Shaping a minibinder against a putative pre-16S rRNA nuclease

The target is a putative pre-16S rRNA nuclease from Alphaproteobacteria.

Target sequence: MIVQDVQEFKHRLKKEQRILGIDYGEKNIGIALSDTRRKIATPFKIIQSKGMQQDAISIIGFLEEMDAGGVVIGFPLNMNGTEGERCRATRAFVKHITLLDECPVVLWDERLSTKAVEDCMIGGNMSRKKRKKNVDKVAATYILQGVLDCLSLHSE

Starting binder: SEEEELEEEIEDLKEDIPNKFKLLATLRRVIKKIINKIIDLIEKGAPEKEIEEAIDRLIKVIALYFELVKMTEEDIVELKKKMAMQ

In silico complex, binder last:
Amino acid sequence: MIVQDVQEFKHRLKKEQRILGIDYGEKNIGIALSDTRRKIATPFKIIQSKGMQQDAISIIGFLEEMDAGGVVIGFPLNMNGTEGERCRATRAFVKHITLLDECPVVLWDERLSTKAVEDCMIGGNMSRKKRKKNVDKVAATYILQGVLDCLSLHSE
Amino acid sequence: SEEEELEEEIEDLKEDIPNKFKLLATLRRVIKKIINKIIDLIEKGAPEKEIEEAIDRLIKVIALYFELVKMTEEDIVELKKKMAMQ
Repeated sequence: MIVQDVQEFKHRLKKEQRILGIDYGEKNIGIALSDTRRKIATPFKIIQSKGMQQDAISIIGFLEEMDAGGVVIGFPLNMNGTEGERCRATRAFVKHITLLDECPVVLWDERLSTKAVEDCMIGGNMSRKKRKKNVDKVAATYILQGVLDCLSLHSE
Repeated sequence: SEEEELEEEIEDLKEDIPNKFKLLATLRRVIKKIINKIIDLIEKGAPEKEIEEAIDRLIKVIALYFELVKMTEEDIVELKKKMAMQ
């Protein structure tokens, strides 16, 4: 089910369950994974999209394999804060996930996050193709880490 | 070239078919979980609407399962057809 509040999201997680972070792209899906303490996000996988139904089934498989209890997915709002085509696609994808699993899902605002990540990699002398692959994987990690940091601030 | 495209298509299918069998296995586990949820709801005396929603969910996932079976069978047929063209 989609939850709007990260504290409600945390409340629905069982002890030591991990969190998956997702950057849902048209061609590729970047996936990140938290540790069991939900403090640190790390890159997990990049998969090529085969359609929302198959992609959602793959996500459920990863949740089971890694004992993850929730999903954080990037929500690519337009610069003016309105929902565009990618946001509608993200909502449709989440409907496929929620059909298959009752886990909580958080939509996370990530305006400008992909550009910032790519700019950091350009300074590292990466090839164009390698930069694209790493941007997708790192973007998912950045999205997930943002939520984990938010959860840590409110745990006090 | 046409020969290179055919070889690539064959290799894509050889990768896709085993992956679809993994997806089918995942869906069978999801179906089992939904069935167990429905049984639990009935045993608890949950509201009728909640039980109906779980049944509707089960129907949709079973439909998805058989759609994926059909796609997998089509991939197998297509792979055999393309390999015969070599």

Nothing here has been tested at the bench; every structure and every effect on binding is a model's prediction.

Do Leu23→Phe, Lys37→Leu and Val61→Ala make this a weaker binder? Yes, predicted binding is far weaker, and the model cannot place the variant reliably. On the binder's first helix, Leu23 lies against target Gln54, Ile57 and Ser58, while Lys37 grazes target Glu102. On its second, Val61 meets target Leu99 and Leu100. A ring may crowd one patch while alanine underfills another, but the effects cannot be separated.

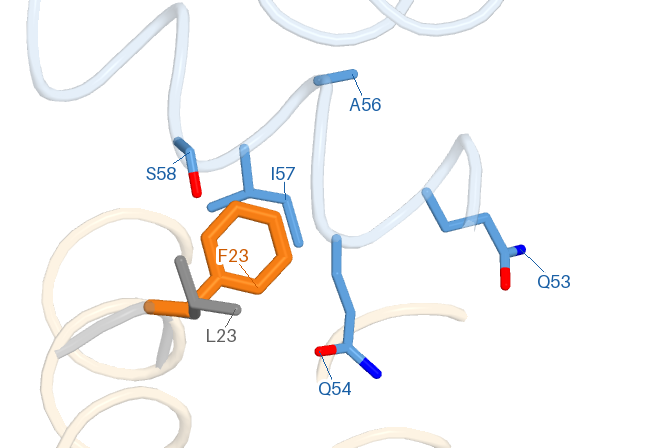
Leu23→Phe on the earlier pose near target Gln54, Ile57 and Ser58, with the old side chain gray, the new orange and target residues blue. Only one of the repeated predictions is pictured each time, with dashes for its possible hydrogen bonds; a bond that most other predictions lack is treated as absent in the text.

Compare the Arg29→Asn, Lys60→Arg variant with the running best: which binds more tightly? The running best, the model predicts. Binder Arg29, on the first helix, forms a salt bridge with target Glu64, which the short, neutral asparagine hardly reaches. On the second helix, arginine rests against target Leu99 as lysine did, so the lost charge pair is the likelier cause.

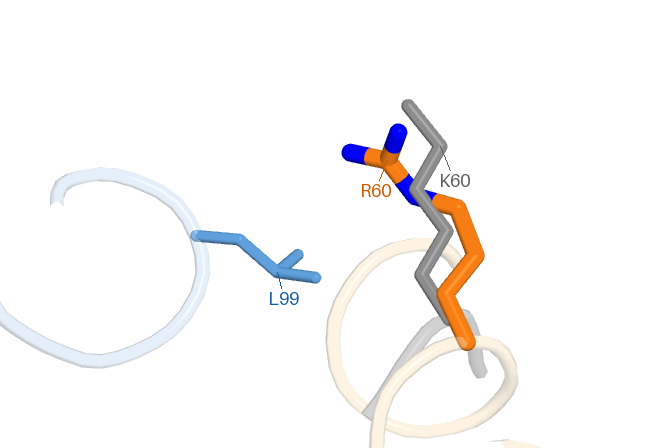
Lys60→Arg beside target Leu99.

Is there any benefit from Lys33→Arg with Arg57→Met? None; they are a large predicted liability, leaving no trustworthy pose. Binder Lys33 pairs with target Glu64, a role arginine might preserve. Binder Arg57, on the second helix, hydrogen-bonds to the backbone of target Leu99 and Leu100, leans on Leu99 and forms a salt bridge with Glu102. Methionine can imitate its greasy stem but not its charged tip.

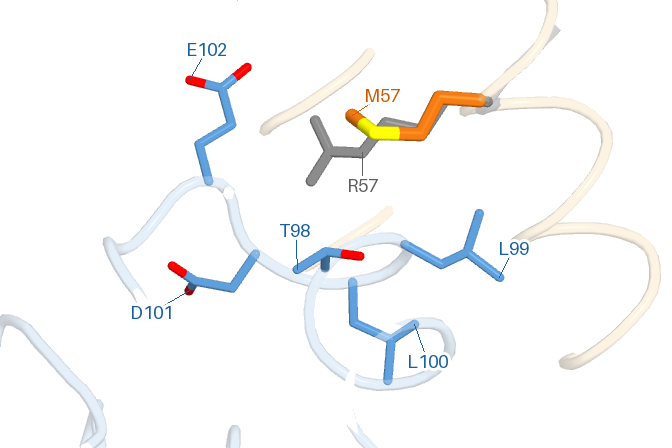
Arg57→Met on the earlier pose, beside target Leu99, Leu100 and Glu102.

Do Glu67→Ser and Glu73→Lys weaken binding? No, it is predicted to be far stronger, and this becomes the running best. Both sit on the binder's second helix. Glu67 only brushed target Gln53, serine makes no lasting contact, and position 73 has none before or after. The contacts do not explain the gain, though a less negative binder might suit a site bearing acidic residues.

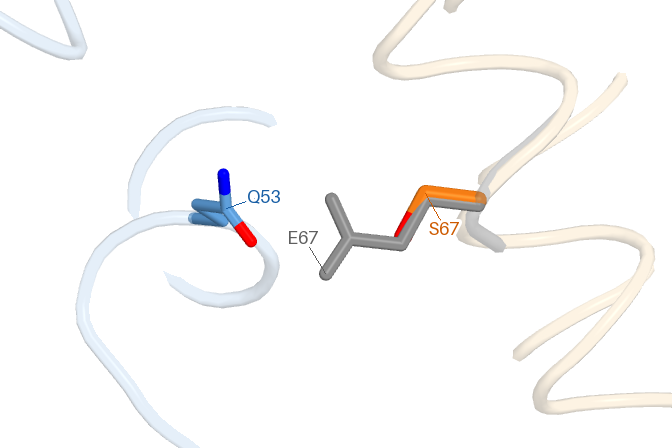
Glu67→Ser near target Gln53.

Which binds more tightly, the Lys20→Thr, Arg57→Met variant or the running best? The running best, by a wide predicted margin; the variant has no dependable pose. Binder Lys20, on the first helix, only skims target Gln54. Suspicion therefore falls again on losing Arg57 and its hold on the target's backbone and Glu102.

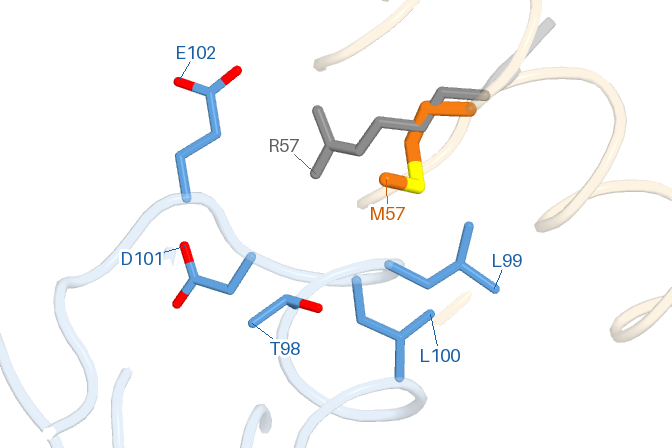
Arg57→Met on the earlier pose, facing target residues Thr98 to Glu102.

Does anything come of Arg57→Asn with Leu68→Val? A large predicted loss, with no convincing placement. Asparagine can donate hydrogen bonds, but it is uncharged and probably too short to reach where arginine does. Valine also shortens the second-helix side chain that rests on target Gln54, so both may contribute.

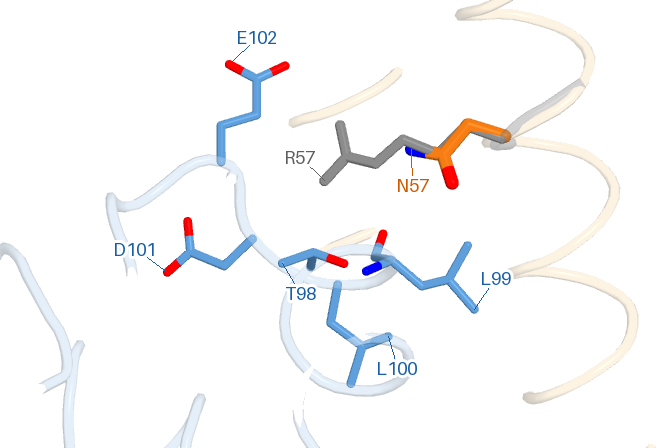
Arg57→Asn on the earlier pose, near target Leu99, Leu100 and Glu102.

Do Leu64→Arg and Met71→Asp make a weaker binder? Yes, much weaker in the prediction, and its position on the target is uncertain. Along the binder's second helix, Leu64 sits against target Gln53 and Met71 just reaches Gln54. Both nonpolar side chains become charged, and partly burying a charge without a partner is generally costly.

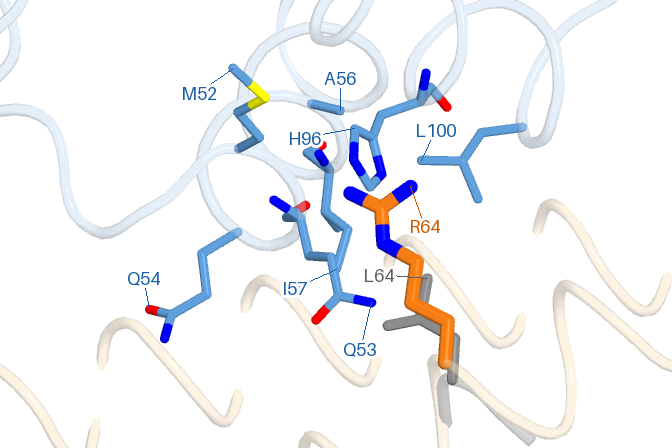
Leu64→Arg on the earlier pose, near target Gln53, Ile57 and Leu100.

Set Leu27→Ala with Arg57→Leu against the running best: which holds on better? The running best is predicted to, by far, and the variant finds no reliable fit. Binder Leu27, on the first helix, covers target Ile57, and alanine would likely leave a gap. Leucine at binder position 57 offers neither side-chain hydrogen bonds nor charge.

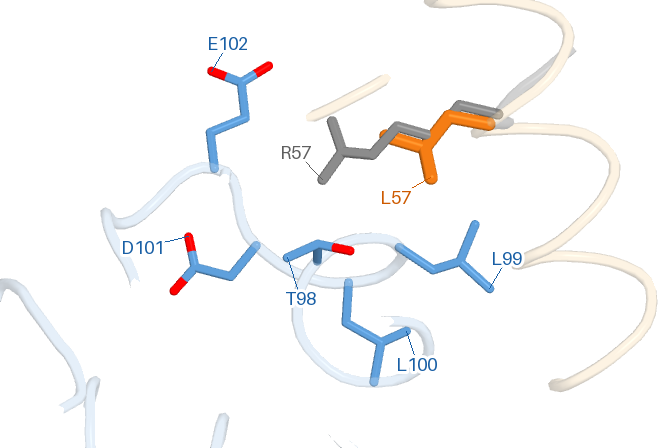
Arg57→Leu on the earlier pose, beside target Leu99, Leu100 and Glu102.

Is there a benefit from Leu27→Ala with Arg57→Lys? No, the computed loss is again large and the pose unresolved. Lysine keeps the charge but lacks arginine's broad, flat array of hydrogen-bond donors. That may matter against the target's backbone, yet the trimmed Leu27 could also be responsible, so lysine is not fairly judged here.

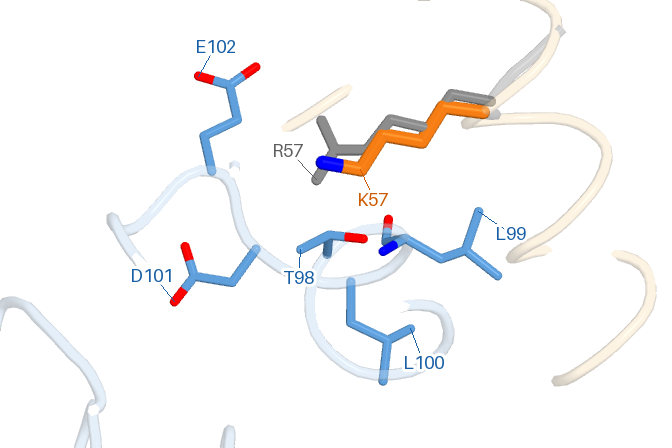
Arg57→Lys on the earlier pose, beside target Leu99, Leu100 and Glu102.

Is binding weaker with Asp16→Pro, Arg29→Tyr and Val61→Ile? Yes, the model expects it to be far weaker and settles on no pose. The binder gives up the charges that pair Asp16 with target Lys50 and Arg29 with target Glu64. Proline may also disrupt the first helix. Whether isoleucine fits against target Leu99 and Leu100 stays unknown.

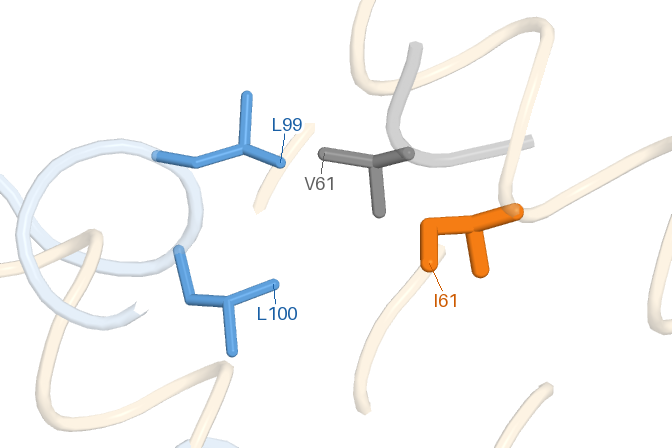
Val61→Ile on the earlier pose, next to target Leu99 and Leu100.

Which binds more tightly, the Thr26→Ile, Arg28→Glu variant or the running best? The variant, in the prediction, and it becomes the running best. On the binder's first helix, Thr26 touched target Ile57 and Ile60; isoleucine keeps these and reaches Gly61. Trading a hydroxyl for more hydrocarbon plausibly suits this nonpolar patch. Position 28 stays clear of the target, though its charge reversal could contribute.

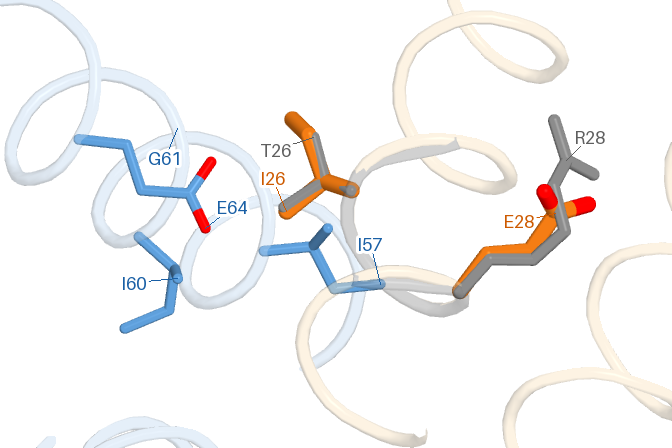
Thr26→Ile and Arg28→Glu, with target Ile57, Ile60, Gly61 and Glu64.

Any benefit from Lys20→Ile with Leu27→Glu? None; they are a large predicted liability. Binder position 20 loses its faint touch on target Gln54. Glutamate still lies against target Ile57, probably setting a charge where it is poorly solvated. A new backbone hydrogen bond between binder Leu64 and target Gln53 does not compensate. Keeping a contact is not the same as keeping its chemistry.

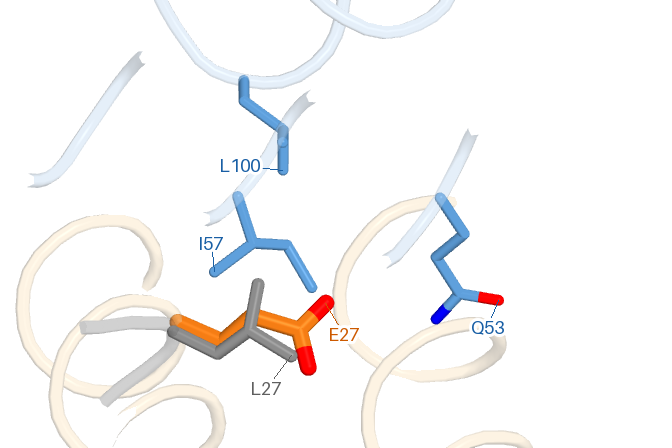
Leu27→Glu among target Gln53, Ile57 and Leu100.

Do Asp16→Gln and Leu23→Tyr weaken the binder? Yes, predicted binding falls. Glutamine gives up the salt bridge to target Lys50. Tyrosine retains leucine's contacts with target Gln54, Ile57 and Ser58, but binder Leu68 comes away from Gln54, perhaps because the ring shifts the fit. Either change could account for the loss.

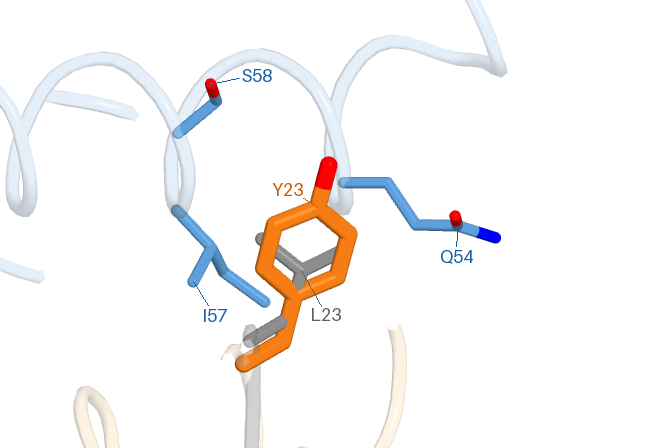
Leu23→Tyr against target Gln54, Ile57 and Ser58.

Compare the Leu23→His, Ile26→Thr variant with the running best: which is tighter? Neither; they look about equivalent in the model, and the running best stays. Histidine keeps target Gln54 and Ile57 but loses Ser58, while threonine lets go of target Gly61. Histidine may offset a cost of restoring threonine, or isoleucine may matter less than it seemed.

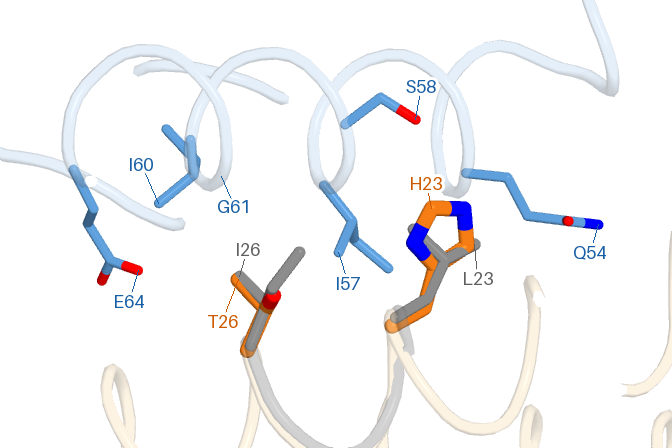
Ile26→Thr and Leu23→His along target Gln54, Ile57, Ser58, Ile60 and Gly61.

Is there any benefit from Asn19→Leu, Leu23→Gln and Lys70→Gly? Yes, a predicted benefit, and all are carried forward. Binder Gln23 still lies against target Gln54 and Ile57, and adds hydrogen bonds to Ser58 and to the side chain and backbone of Gln54. Its amide seems well matched to this polar edge. Binder position 19, previously out of contact, now brushes target Lys50, Gln54 and Ser58, and binder Lys37 settles against target Glu102. Position 70, on the second helix, remains off the interface. The hydrogen bonds are an appealing explanation, but the credit is shared.

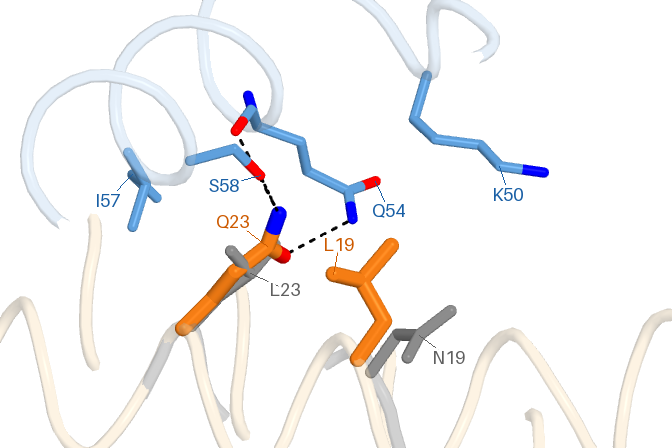
Leu23→Gln and Asn19→Leu beside target Lys50, Gln54, Ile57 and Ser58.

Do Asp16→Gly, Gln23→Lys and Val30→Ile make a weaker binder? Yes, weaker as modelled. Glycine drops the salt bridge to target Lys50 and may loosen the helix. Lysine keeps a hydrogen bond to target Gln54 but loses those to its backbone and to Ser58. On the first helix, Ile30 adds target Ile60 to valine's contact with Leu100, but any gain there appears to be outweighed.

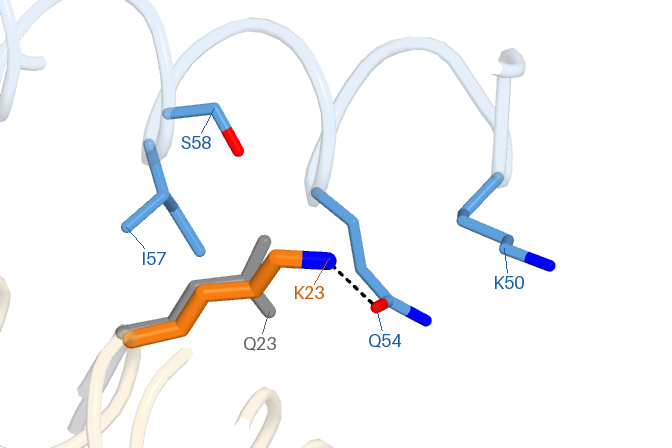
Gln23→Lys near target Lys50, Gln54, Ile57 and Ser58.

The best design overall thus comes from round fifteen and carries Asn19→Leu, Leu23→Gln, Thr26→Ile, Arg28→Glu, Glu67→Ser, Lys70→Gly and Glu73→Lys. It is predicted to bind far better than the starting binder, with a confidently modelled interface.

Final binder: SEEEELEEEIEDLKEDIPLKFKQLAILERVIKKIINKIIDLIEKGAPEKEIEEAIDRLIKVIALYFSLVGMTKEDIVELKKKMAMQ

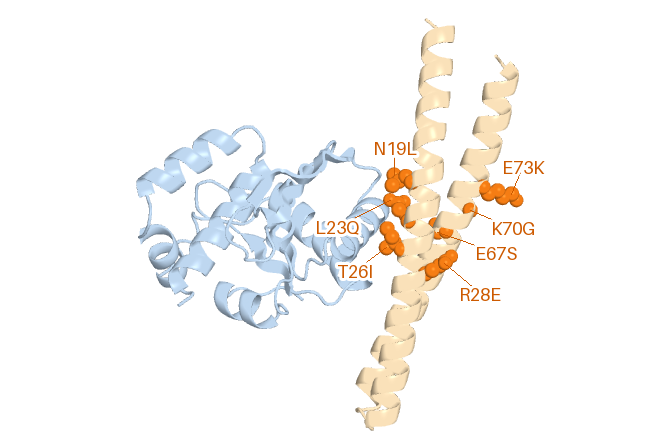
The final complex, with the target pale blue, the binder pale orange and side chains that differ from the start as orange spheres.

So what does this target want? The predictions favor a nonpolar center: binder Ile26, Leu27, Val30, Val61 and Leu64 covering target Ile57, Ile60, Leu99 and Leu100, with the stem of binder Lys60 on Leu99 and binder Leu68 on Gln54. At the polar edge they favor glutamine at binder position 23, hydrogen-bonding to target Gln54 and Ser58. Around the rim they favor complementary charges: binder Asp16 for target Lys50, Arg29 and Lys33 for target Glu64, and Lys37 and Arg57 for target Glu102. Binder Arg57 also holds the target's backbone, and every variant lacking it fares far worse, although it is never changed alone.

The predictions argue against putting charges into the center, shrinking its side chains, placing phenylalanine or tyrosine at binder position 23, and giving up the rim's salt bridges. They also favor the pairing of Ser67 and Lys73 on the binder, for reasons the contacts do not reveal. Since substitutions always come in groups, each single-position preference remains an inference.